Side-chain changes in an antibody Fv directed at a ribonuclease P protein

The site addressed here, on the ribonuclease P protein component of Thermacetogenium phaeum, poses a problem of mixed chemistry. Its helices present several lysines among acidic and amide side chains, next to aromatic and aliphatic surface that extends onto the strands. A binder has to cover the nonpolar parts while compensating the polar groups for the water they lose. All structures and binding effects described here come from computed models of the complex and their evaluation, with nothing measured.

Target sequence: MLRKELRLRKNADFKNVYENGRSVAGRYVSIYYIKRGDQKGTRIGIVAGKKVGGAVTRNRVKRVLREILSHYQDLLCEEHDIVVVARKRLLTAEFHKISADVGNILKGCGLLKGM

Starting Fv sequences: VH: EVQLVQSGAEVKKPGASVKVSCKASGYTFEISFTYWVRQAPGQGLEWIGEIFELEYKINFNEKFKSRATLTVDTSTSTAYLELSSLRSEDTAVYYCARLLRQTYWGQGTLVTVSS VL: DIQMTQSPSSLSASVGDRVTITCKASQNVSKYLAWFQQKPGKAPKGLIRSASVLNSGVPSRFSGSGSGTDFTLTISSLQPEDFATYYCQQYVDDPLTFGQGTKVEIK

The predicted pose of the binder on its target:
Amino acid sequence: MLRKELRLRKNADFKNVYENGRSVAGRYVSIYYIKRGDQKGTRIGIVAGKKVGGAVTRNRVKRVLREILSHYQDLLCEEHDIVVVARKRLLTAEFHKISADVGNILKGCGLLKGM
Amino acid sequence: EVQLVQSGAEVKKPGASVKVSCKASGYTFEISFTYWVRQAPGQGLEWIGEIFELEYKINFNEKFKSRATLTVDTSTSTAYLELSSLRSEDTAVYYCARLLRQTYWGQGTLVTVSS
Amino acid sequence: DIQMTQSPSSLSASVGDRVTITCKASQNVSKYLAWFQQKPGKAPKGLIRSASVLNSGVPSRFSGSGSGTDFTLTISSLQPEDFATYYCQQYVDDPLTFGQGTKVEIK
């Protein structure tokens, strides 16, 4: 599971990623990110909007994404804030396809250590 | 170009409610915050609250929490502020502001509360 | 609550002058500070976000600097259309708060 200390929570931090960061749209997720440059660890936010479904569905989607992101949490470059936004198409996708989409975006953005 | 268009001026009696709308045109974001701010005649700006539209997460200035309701209709890109139990000191121009990669402001809605 | 204090409360300046407005926060707000311009009878307009990032469509004569508790808005060469009231705003913690405003009058 994605560790709690790695979770982005404050609204101000989400706004900073949105205002000043970059974004990449994948098939199942969109990923927003910014380098803070503060020599502190990377933090991850997960968003599932109401277009994804009701509360039960949104919580299930967030759980899937936390599981996927837990595989990357020690591989992420430091000093970033990252927001992963679920797309509605995620609901019908196999876990491995969602995981590949996330991984491809993280790699393509240079967010993974060492490669 | 992003534009925010608010509903027209309102005249209300004490104890009534008012609902102000704020429609965005020209763009739709996956991550969006809507703020509500008011300005009494000859006074500065006062934050009422905000809504994170994708997850319906609402934060209020405590002063308004018992009387204010914030909603959004993402299908029409319209946000709403409802303020109940109006008093004469609620007479102000009510502004919406929306974070759509940067902050955009509506033209304002004058709400006059008088006997 | 985080209090935002602007200085000066008002000023008069000539076209072409360099104008500097300061904003002090009662607590550390990091870089989460915005500047707004408001002309009489008009809605506020966002100028600067994240302390120093110029919003789209804002003239390059406007600039912002600072971090933590001390912030500055600078107009490098004042123009007649810059007559307005300027507000700083912190957005690090609820309630979001504005400075009291600085009125800039052009002689």
């Amino acid at each position: 599971m994605l560790r709690k200390e790695l979770r982005l929570r404050k609204n101000a931090d989400f706004k900073n990623v949105y205002e000043n960061g970059r974004s990449v749209a994948g098939r199942y997720v969109s990923i927003y990110y910014i380098k803070r440059g503060d020599q502190k660890g990377t933090r991850i936010g997960i968003v599932a909007g109401k277009k994804v479904g009701g509360a039960v569905t949104r919580n299930r989607v967030k759980r899937v994404l936390r599981e996927i992101l837990s595989h990357y949490q020690d591989l992420l470059c430091e000093e970033h804030d990252i927001v992963v936004v679920a797309r509605k198409r995620l609901l019908t996708a196999e876990f491995h396809k969602i995981s590949a989409d996330v991984g491809n975006i993280l790699k393509g953005c240079g967010l993974l250590k060492g490669m | 170009e992003v534009q925010l268009v608010q509903s027209g001026a309102e005249v209300k009696k004490p104890g009534a409610s008012v609902k102000v709308s704020c429609k965005a045109s020209g763009y739709t974001f996956e991550i969006s915050f809507t703020y509500w701010v008011r300005q009494a005649p000859g006074q500065g700006l006062e934050w009422i609250g905000e809504i994170f539209e994708l997850e319906y997460k609402i934060n209020f200035n405590e002063k308004f929490k018992s009387r204010a309701t914030l909603t959004v209709d993402t299908s029409t890109s319209t946000a709403y502020l409802e303020l109940s139990s109006l008093r004469s000191e609620d007479t102000a121009v009510y502004y919406c502001a929306r974070l759509l990669r940067q902050t955009y402001w509506g033209q304002g809605t004058l709400v006059t509360v008088s006997s | 609550d985080i209090q935002m204090t602007q200085s000066p409360s008002s000023l008069s300046a000539s076209v072409g002058d360099r104008v500097t407005i300061t904003c002090k926060a009662s607590q550390n707000v990091s870089k989460y500070l915005a500047w707004f311009q408001q002309k009489p009878g008009k809605a506020p307009k966002g100028l600067i976000r994240s302390a120093s990032v110029l919003n789209s469509g804002v003239p390059s004569r406007f600039s912002g600097s600072g971090s933590g508790t001390d912030f500055t808005l600078t107009i490098s060469s004042l123009q007649p259309e810059d007559f307005a009231t300027y507000y700083c705003q912190q957005y690090v913690d609820d309630p979001l708060t504005f400075g009291q405003g600085t009125k800039v009058e052009i002689k």

Residues are numbered sequentially along each chain, without an antibody numbering scheme. Each variant is made from the best design so far and compared with it.

The first variant carries heavy-chain F29I in CDR-H1, where Phe29 has no steady contact with the target. Predicted binding is much weaker, and the variant cannot be placed on the target with confidence. The contacts do not explain this, although a β-branched side chain might distort the loop.

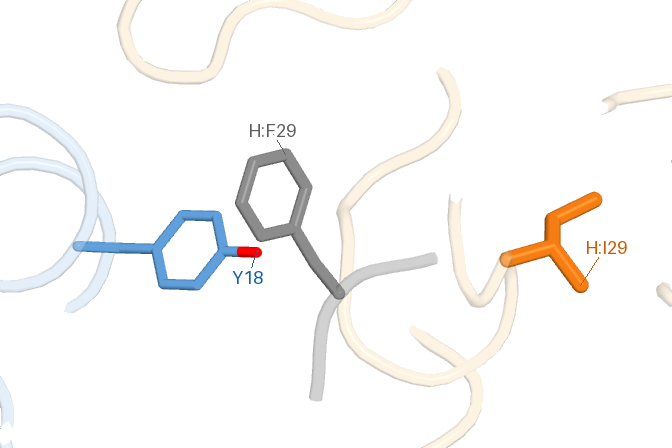
Heavy-chain F29I is overlaid on the earlier design's pose near target Tyr18, with the old side chain in gray, the new one in orange and the target in blue. These views use one predicted model apiece and draw its polar contacts as dashes; the description keeps to bonds found in a majority of the models.

Heavy-chain F33M and E55D are made together. Phe33 in CDR-H1 lies against target Asn11 and Lys15, while Glu55 in CDR-H2 touches target Val47, hydrogen-bonds to the Ala48 backbone and forms a salt bridge with Lys62. The pair is strongly disfavored by the calculation, and no reliable binding geometry emerges. The lost ring, the shorter acid or both could be responsible.

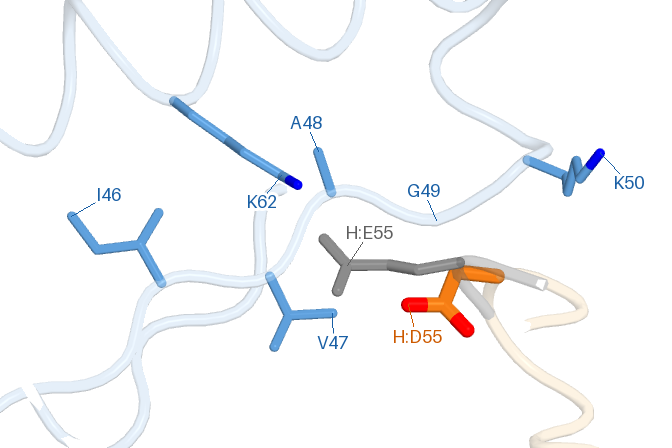
Heavy-chain E55D is shown with target Val47, Ala48, Lys50 and Lys62.

Heavy-chain F33T replaces the ring that rests on target Asn11 and Lys15 with a small polar side chain. Computed binding goes down. Thr33 only grazes Lys15, and other contacts disappear: heavy-chain Glu50 with target Asn11, heavy-chain Phe52 with target Val47, and light-chain Asp93 with target Lys10. Threonine is probably too small to seat the Fv against this helix.

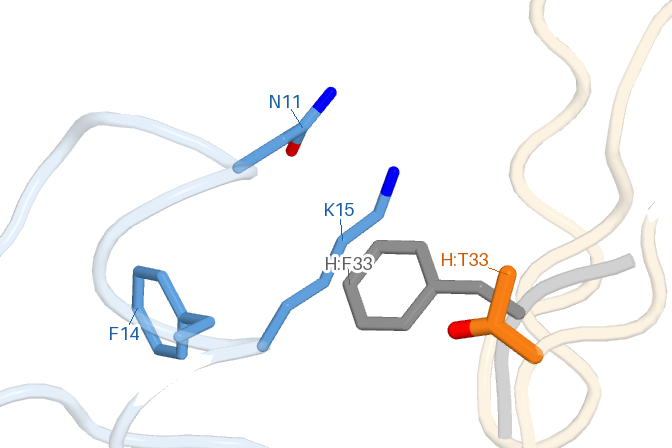
Heavy-chain F33T is shown with target Asn11, Phe14 and Lys15.

Heavy-chain E55M puts a neutral side chain of similar length in place of the glutamate that meets target Val47, Ala48 and Lys62. The change is predicted to be severely damaging. The modelled complex is too uncertain for contacts to be read, but the loss of negative charge beside a lysine-rich patch is a plausible cause.

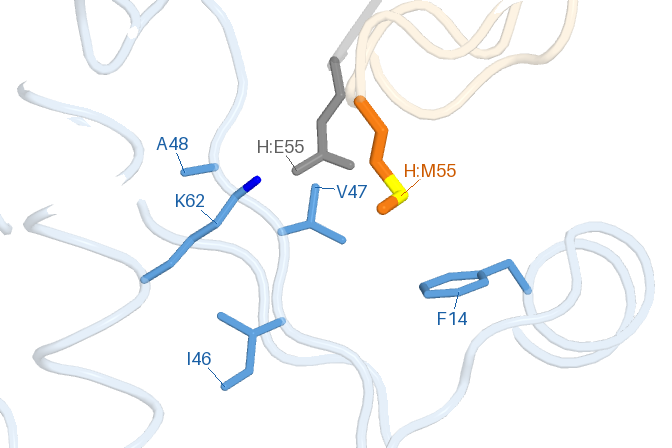
Heavy-chain E55M is shown with target Phe14, Val47, Ala48 and Lys62.

Heavy-chain F33W enlarges the aromatic group that contacts target Asn11 and Lys15. Predicted binding is stronger, and the change is carried forward. Trp33 lies against target Phe14, Lys15 and Tyr18, although heavy-chain Phe52 loses its contact with target Val47. The indole likely helps by spanning adjacent helical turns and burying more nonpolar surface, consistent with the poor result for threonine.

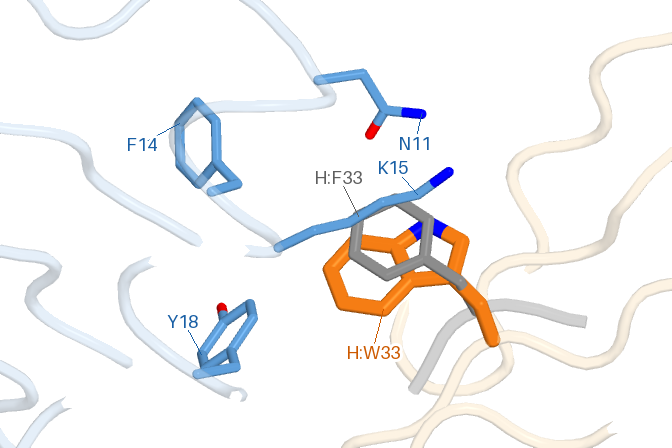
Heavy-chain F33W is shown with target Asn11, Phe14, Lys15 and Tyr18.

The next variant combines heavy-chain Y35F and F52L. In the best design so far, Tyr35 both touches and hydrogen-bonds to target Lys15, and Phe52 rests on target Tyr18. The combination is expected to hurt binding. Neither new residue keeps a steady contact, and heavy-chain Trp33 loses its packing against Tyr18, though heavy-chain Lys57 gains a hydrogen bond to target Asn11. The missing hydroxyl and the missing ring may both matter, but their effects cannot be separated.

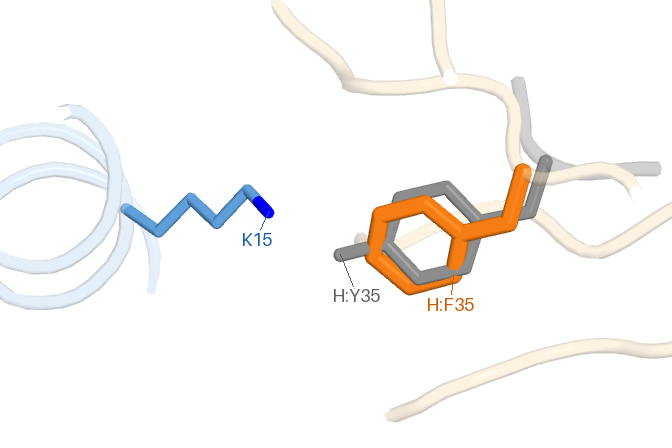
Heavy-chain Y35F is shown with target Lys15.

Light-chain S50G and Y91F each remove a hydroxyl. Ser50 in CDR-L2 hydrogen-bonds to target Asn20, and Tyr91 in CDR-L3 makes only light contact with target Ala12 and Glu19. The calculation disfavors this variant. Gly50 has no persistent contact, while Phe91 brushes target Ala12, Lys15 and Glu19. The lost bond to Asn20 is a reasonable explanation, although neither change is tested alone.

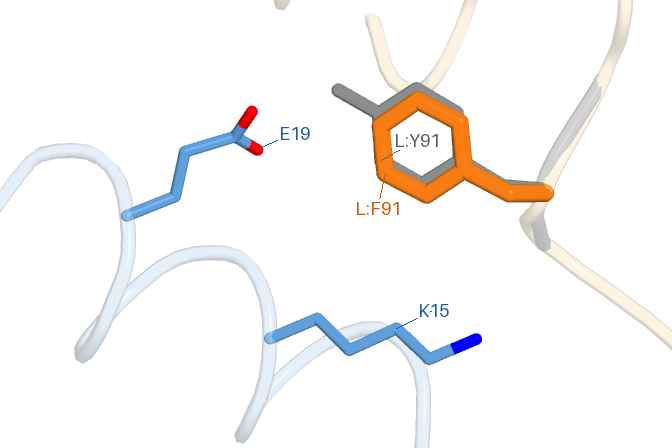
Light-chain Y91F is shown with target Lys15 and Glu19.

Light-chain Y32R and R49D alter the charges facing the same helix. Tyr32 in CDR-L1 covers target Ala12, Asp13 and Asn16 and hydrogen-bonds to Asp13. Framework residue Arg49 lies along target Glu19 and hydrogen-bonds to Asn20. Computed binding falls sharply, and the model gives no dependable arrangement of the complex. An aspartate near Glu19 may be repelled, and a flexible arginine may substitute poorly for the flat ring.

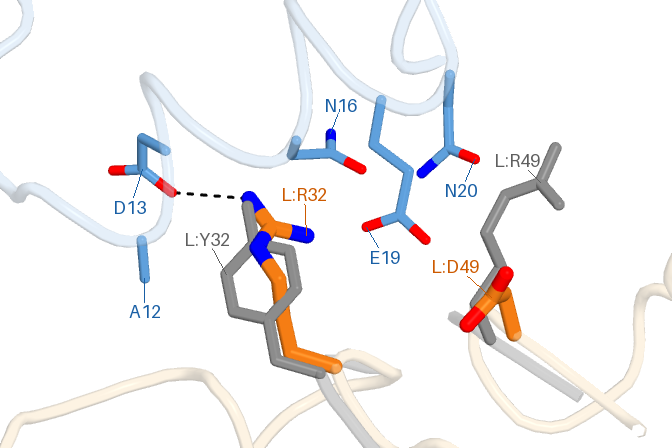
Light-chain Y32R and R49D are shown with target Ala12, Asp13, Asn16, Glu19 and Asn20.

Heavy-chain F29S places a small polar residue where phenylalanine makes no lasting contact with the target. The change is predicted to be advantageous and joins F33W in the best design so far. Ser29 hydrogen-bonds to target Tyr18, while light-chain Tyr32 loses its packing against target Asp13. The new bond, which neither a phenylalanine nor an isoleucine side chain can form, probably accounts for the gain.

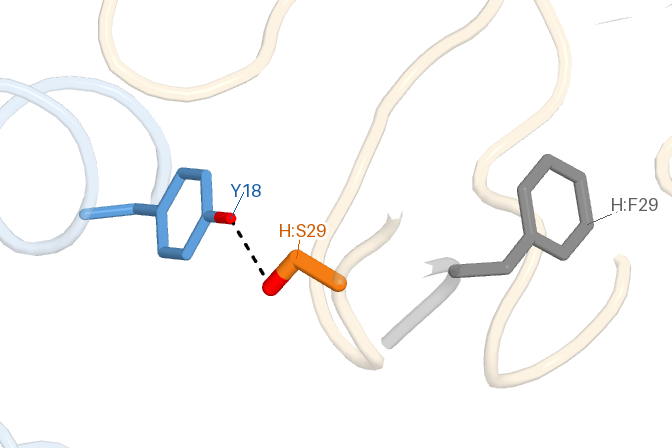
Heavy-chain F29S is shown with target Tyr18.

Heavy-chain E55D is now made alone, shortening the acid that touches target Val47 and pairs with Lys62. It is predicted to be tolerated, with binding about unchanged, and is not adopted. Asp55 merely skims target Ala48, Gly49 and Lys50. Heavy-chain Ile31 loses contact with target Tyr32, and heavy-chain Trp33 loses a hydrogen bond to target Asn11, while light-chain Tyr32 regains its packing against target Asp13. Set beside E55M, this suggests that negative charge matters more here than the particular salt bridge. It also points to F33M, or the combination, as the cause of the earlier drop with F33M and E55D, though the surrounding design has since changed.

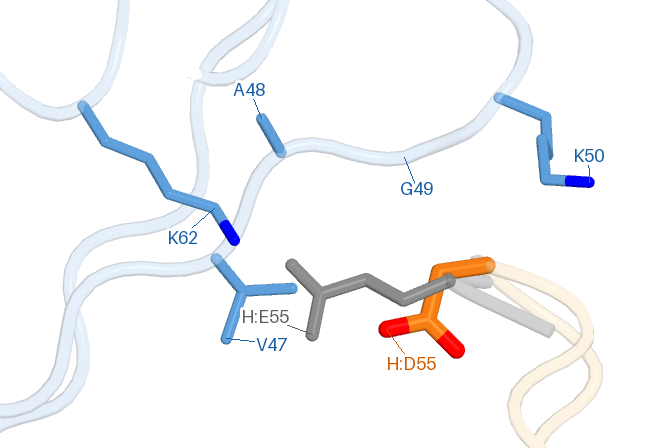
Heavy-chain E55D is shown with target Val47, Ala48, Gly49, Lys50 and Lys62.

Heavy-chain E50D applies the same shortening to another CDR-H2 glutamate, which hydrogen-bonds to target Asn11 and forms a salt bridge with Lys15. Predicted binding is far weaker. Asp50 loses both interactions and scarcely reaches Lys15. The target Glu19 backbone also trades its hydrogen bond with heavy-chain Arg101 for one with light-chain Arg49. Because the charge is unchanged, this position appears to depend on the reach of glutamate.

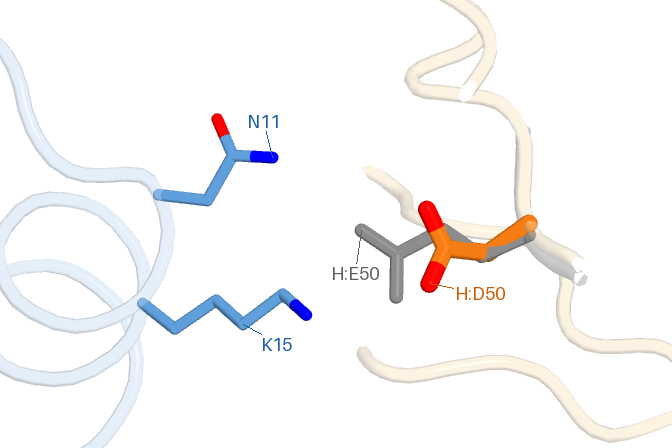
Heavy-chain E50D is shown with target Asn11 and Lys15.

Light-chain R49H and S50L replace neighbors that both hydrogen-bond to target Asn20, with Arg49 also lying against Glu19. Computed binding goes down. His49 keeps both of arginine's contacts, whereas Leu50 gives up the hydrogen bond and leans on target Asn16. Light-chain Tyr91 also loses a hydrogen bond to Glu19 that is present in the best design so far. The added packing seems not to repay the lost polar bonds, and less positive charge near Glu19 may contribute.

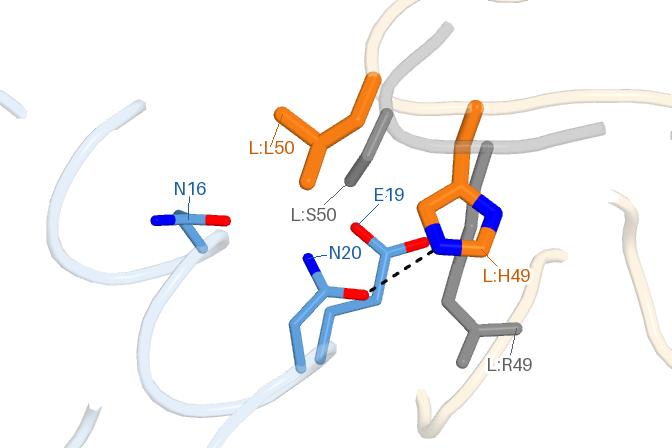
Light-chain R49H and S50L are shown with target Asn16, Glu19 and Asn20.

Light-chain Y32F removes only the hydroxyl from a tyrosine that covers target Ala12 and Asn16 and hydrogen-bonds to Asp13. The change is disfavored by the calculation. Phe32 preserves the packing but cannot make the bond, which suggests that the hydroxyl contributes in its own right as a donor to the carboxylate.

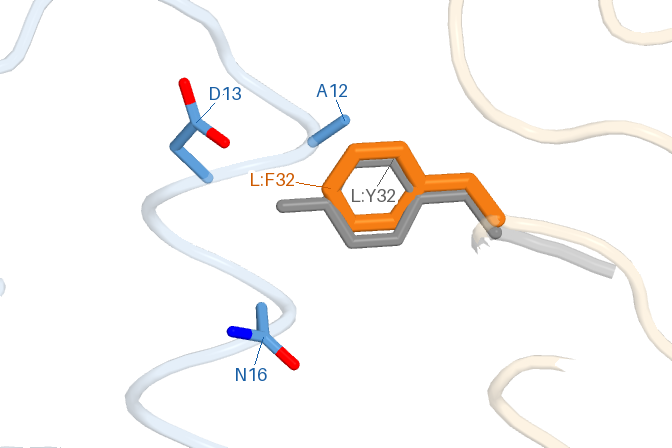
Light-chain Y32F is shown with target Ala12, Asp13 and Asn16.

Light-chain Y32H and Y91W exchange two tyrosines for other aromatic residues. Tyr32 contacts target Ala12, Asp13 and Asn16, and Tyr91 hydrogen-bonds to target Glu19. Together the changes are expected to hurt binding greatly. His32 retains only the contact with Asn16, and Trp91 settles against target Ala12, Lys15 and Asn16. Both target acids lose a tyrosine partner, which probably outweighs the extra surface covered by the indole.

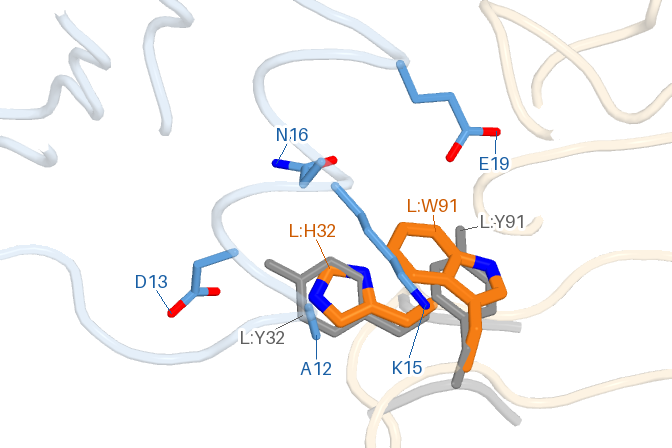
Light-chain Y32H and Y91W are shown with target Ala12, Asp13, Lys15, Asn16 and Glu19.

Light-chain V53I and V92N alter two peripheral valines. Val53 in CDR-L2 has no steady target contact, and Val92 in CDR-L3 just reaches target Ala12. Computed binding goes up, and both changes are kept. Ile53 grazes target Asn20, Asn92 hydrogen-bonds to target Lys10, and light-chain Tyr32 again lies against target Asp13. An amide that accepts a hydrogen bond from the lysine is the likelier source of the gain, but this variant does not isolate it.

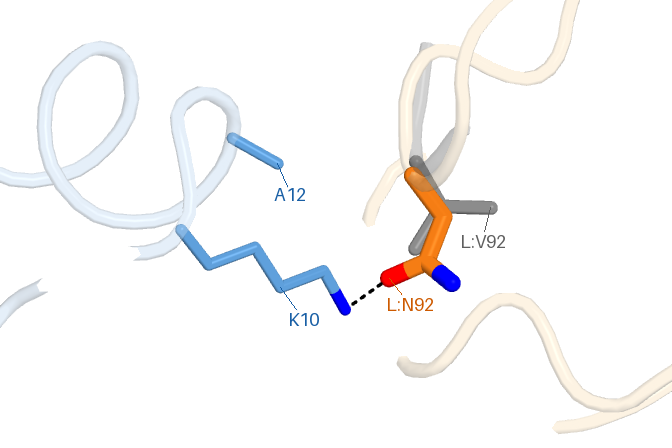
Light-chain V92N is shown with target Lys10 and Ala12.

The best design overall carries heavy-chain F29S and F33W with light-chain V53I and V92N. Its predicted binding is much stronger than that of the starting Fv, and its interface is modelled with confidence.

Final Fv sequences: VH: EVQLVQSGAEVKKPGASVKVSCKASGYTSEISWTYWVRQAPGQGLEWIGEIFELEYKINFNEKFKSRATLTVDTSTSTAYLELSSLRSEDTAVYYCARLLRQTYWGQGTLVTVSS VL: DIQMTQSPSSLSASVGDRVTITCKASQNVSKYLAWFQQKPGKAPKGLIRSASILNSGVPSRFSGSGSGTDFTLTISSLQPEDFATYYCQQYNDDPLTFGQGTKVEIK

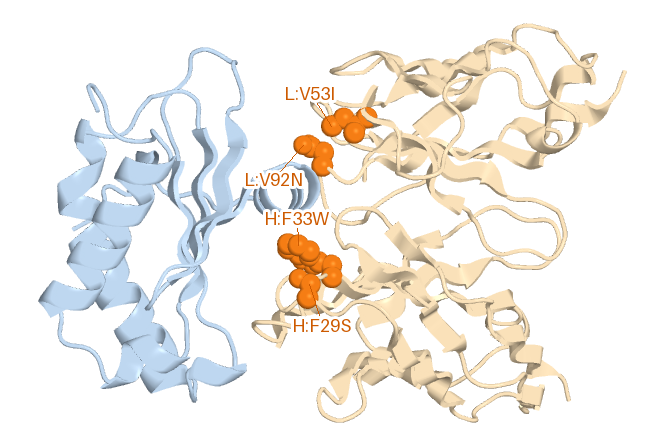
The whole final complex is shown with the target in pale blue, the binder in pale orange and the side chains that differ from the start as orange spheres.

For this target, the predictions favor a binder that covers the helix from Asn11 to Asn20 with aromatic rings and supplies partners for its polar groups. On the heavy chain, that means tryptophan at position 33 against target Phe14, Lys15 and Tyr18, a full-length glutamate at 50 for target Asn11 and Lys15, and serine at 29 for target Tyr18. Heavy-chain position 55 calls for an acid of either length near the lysine-rich patch. The untested heavy-chain residues Ile31, Leu54, Tyr56, Leu99 and Arg101 supply further packing in the model.

On the light chain, the predictions favor tyrosine at 32, with its hydroxyl directed at target Asp13. Paired changes give less direct support for light-chain Arg49 and Ser50 beside target Glu19 and Asn20, for light-chain Tyr91, Ile53 and Asn92, and for heavy-chain Tyr35 and Phe52. The calculations argue against isoleucine at heavy-chain 29, a small residue at heavy-chain 33, a shortened acid at heavy-chain 50 and a nonpolar residue at heavy-chain 55, and more generally against trading hydrogen bonds to the helix for nonpolar bulk.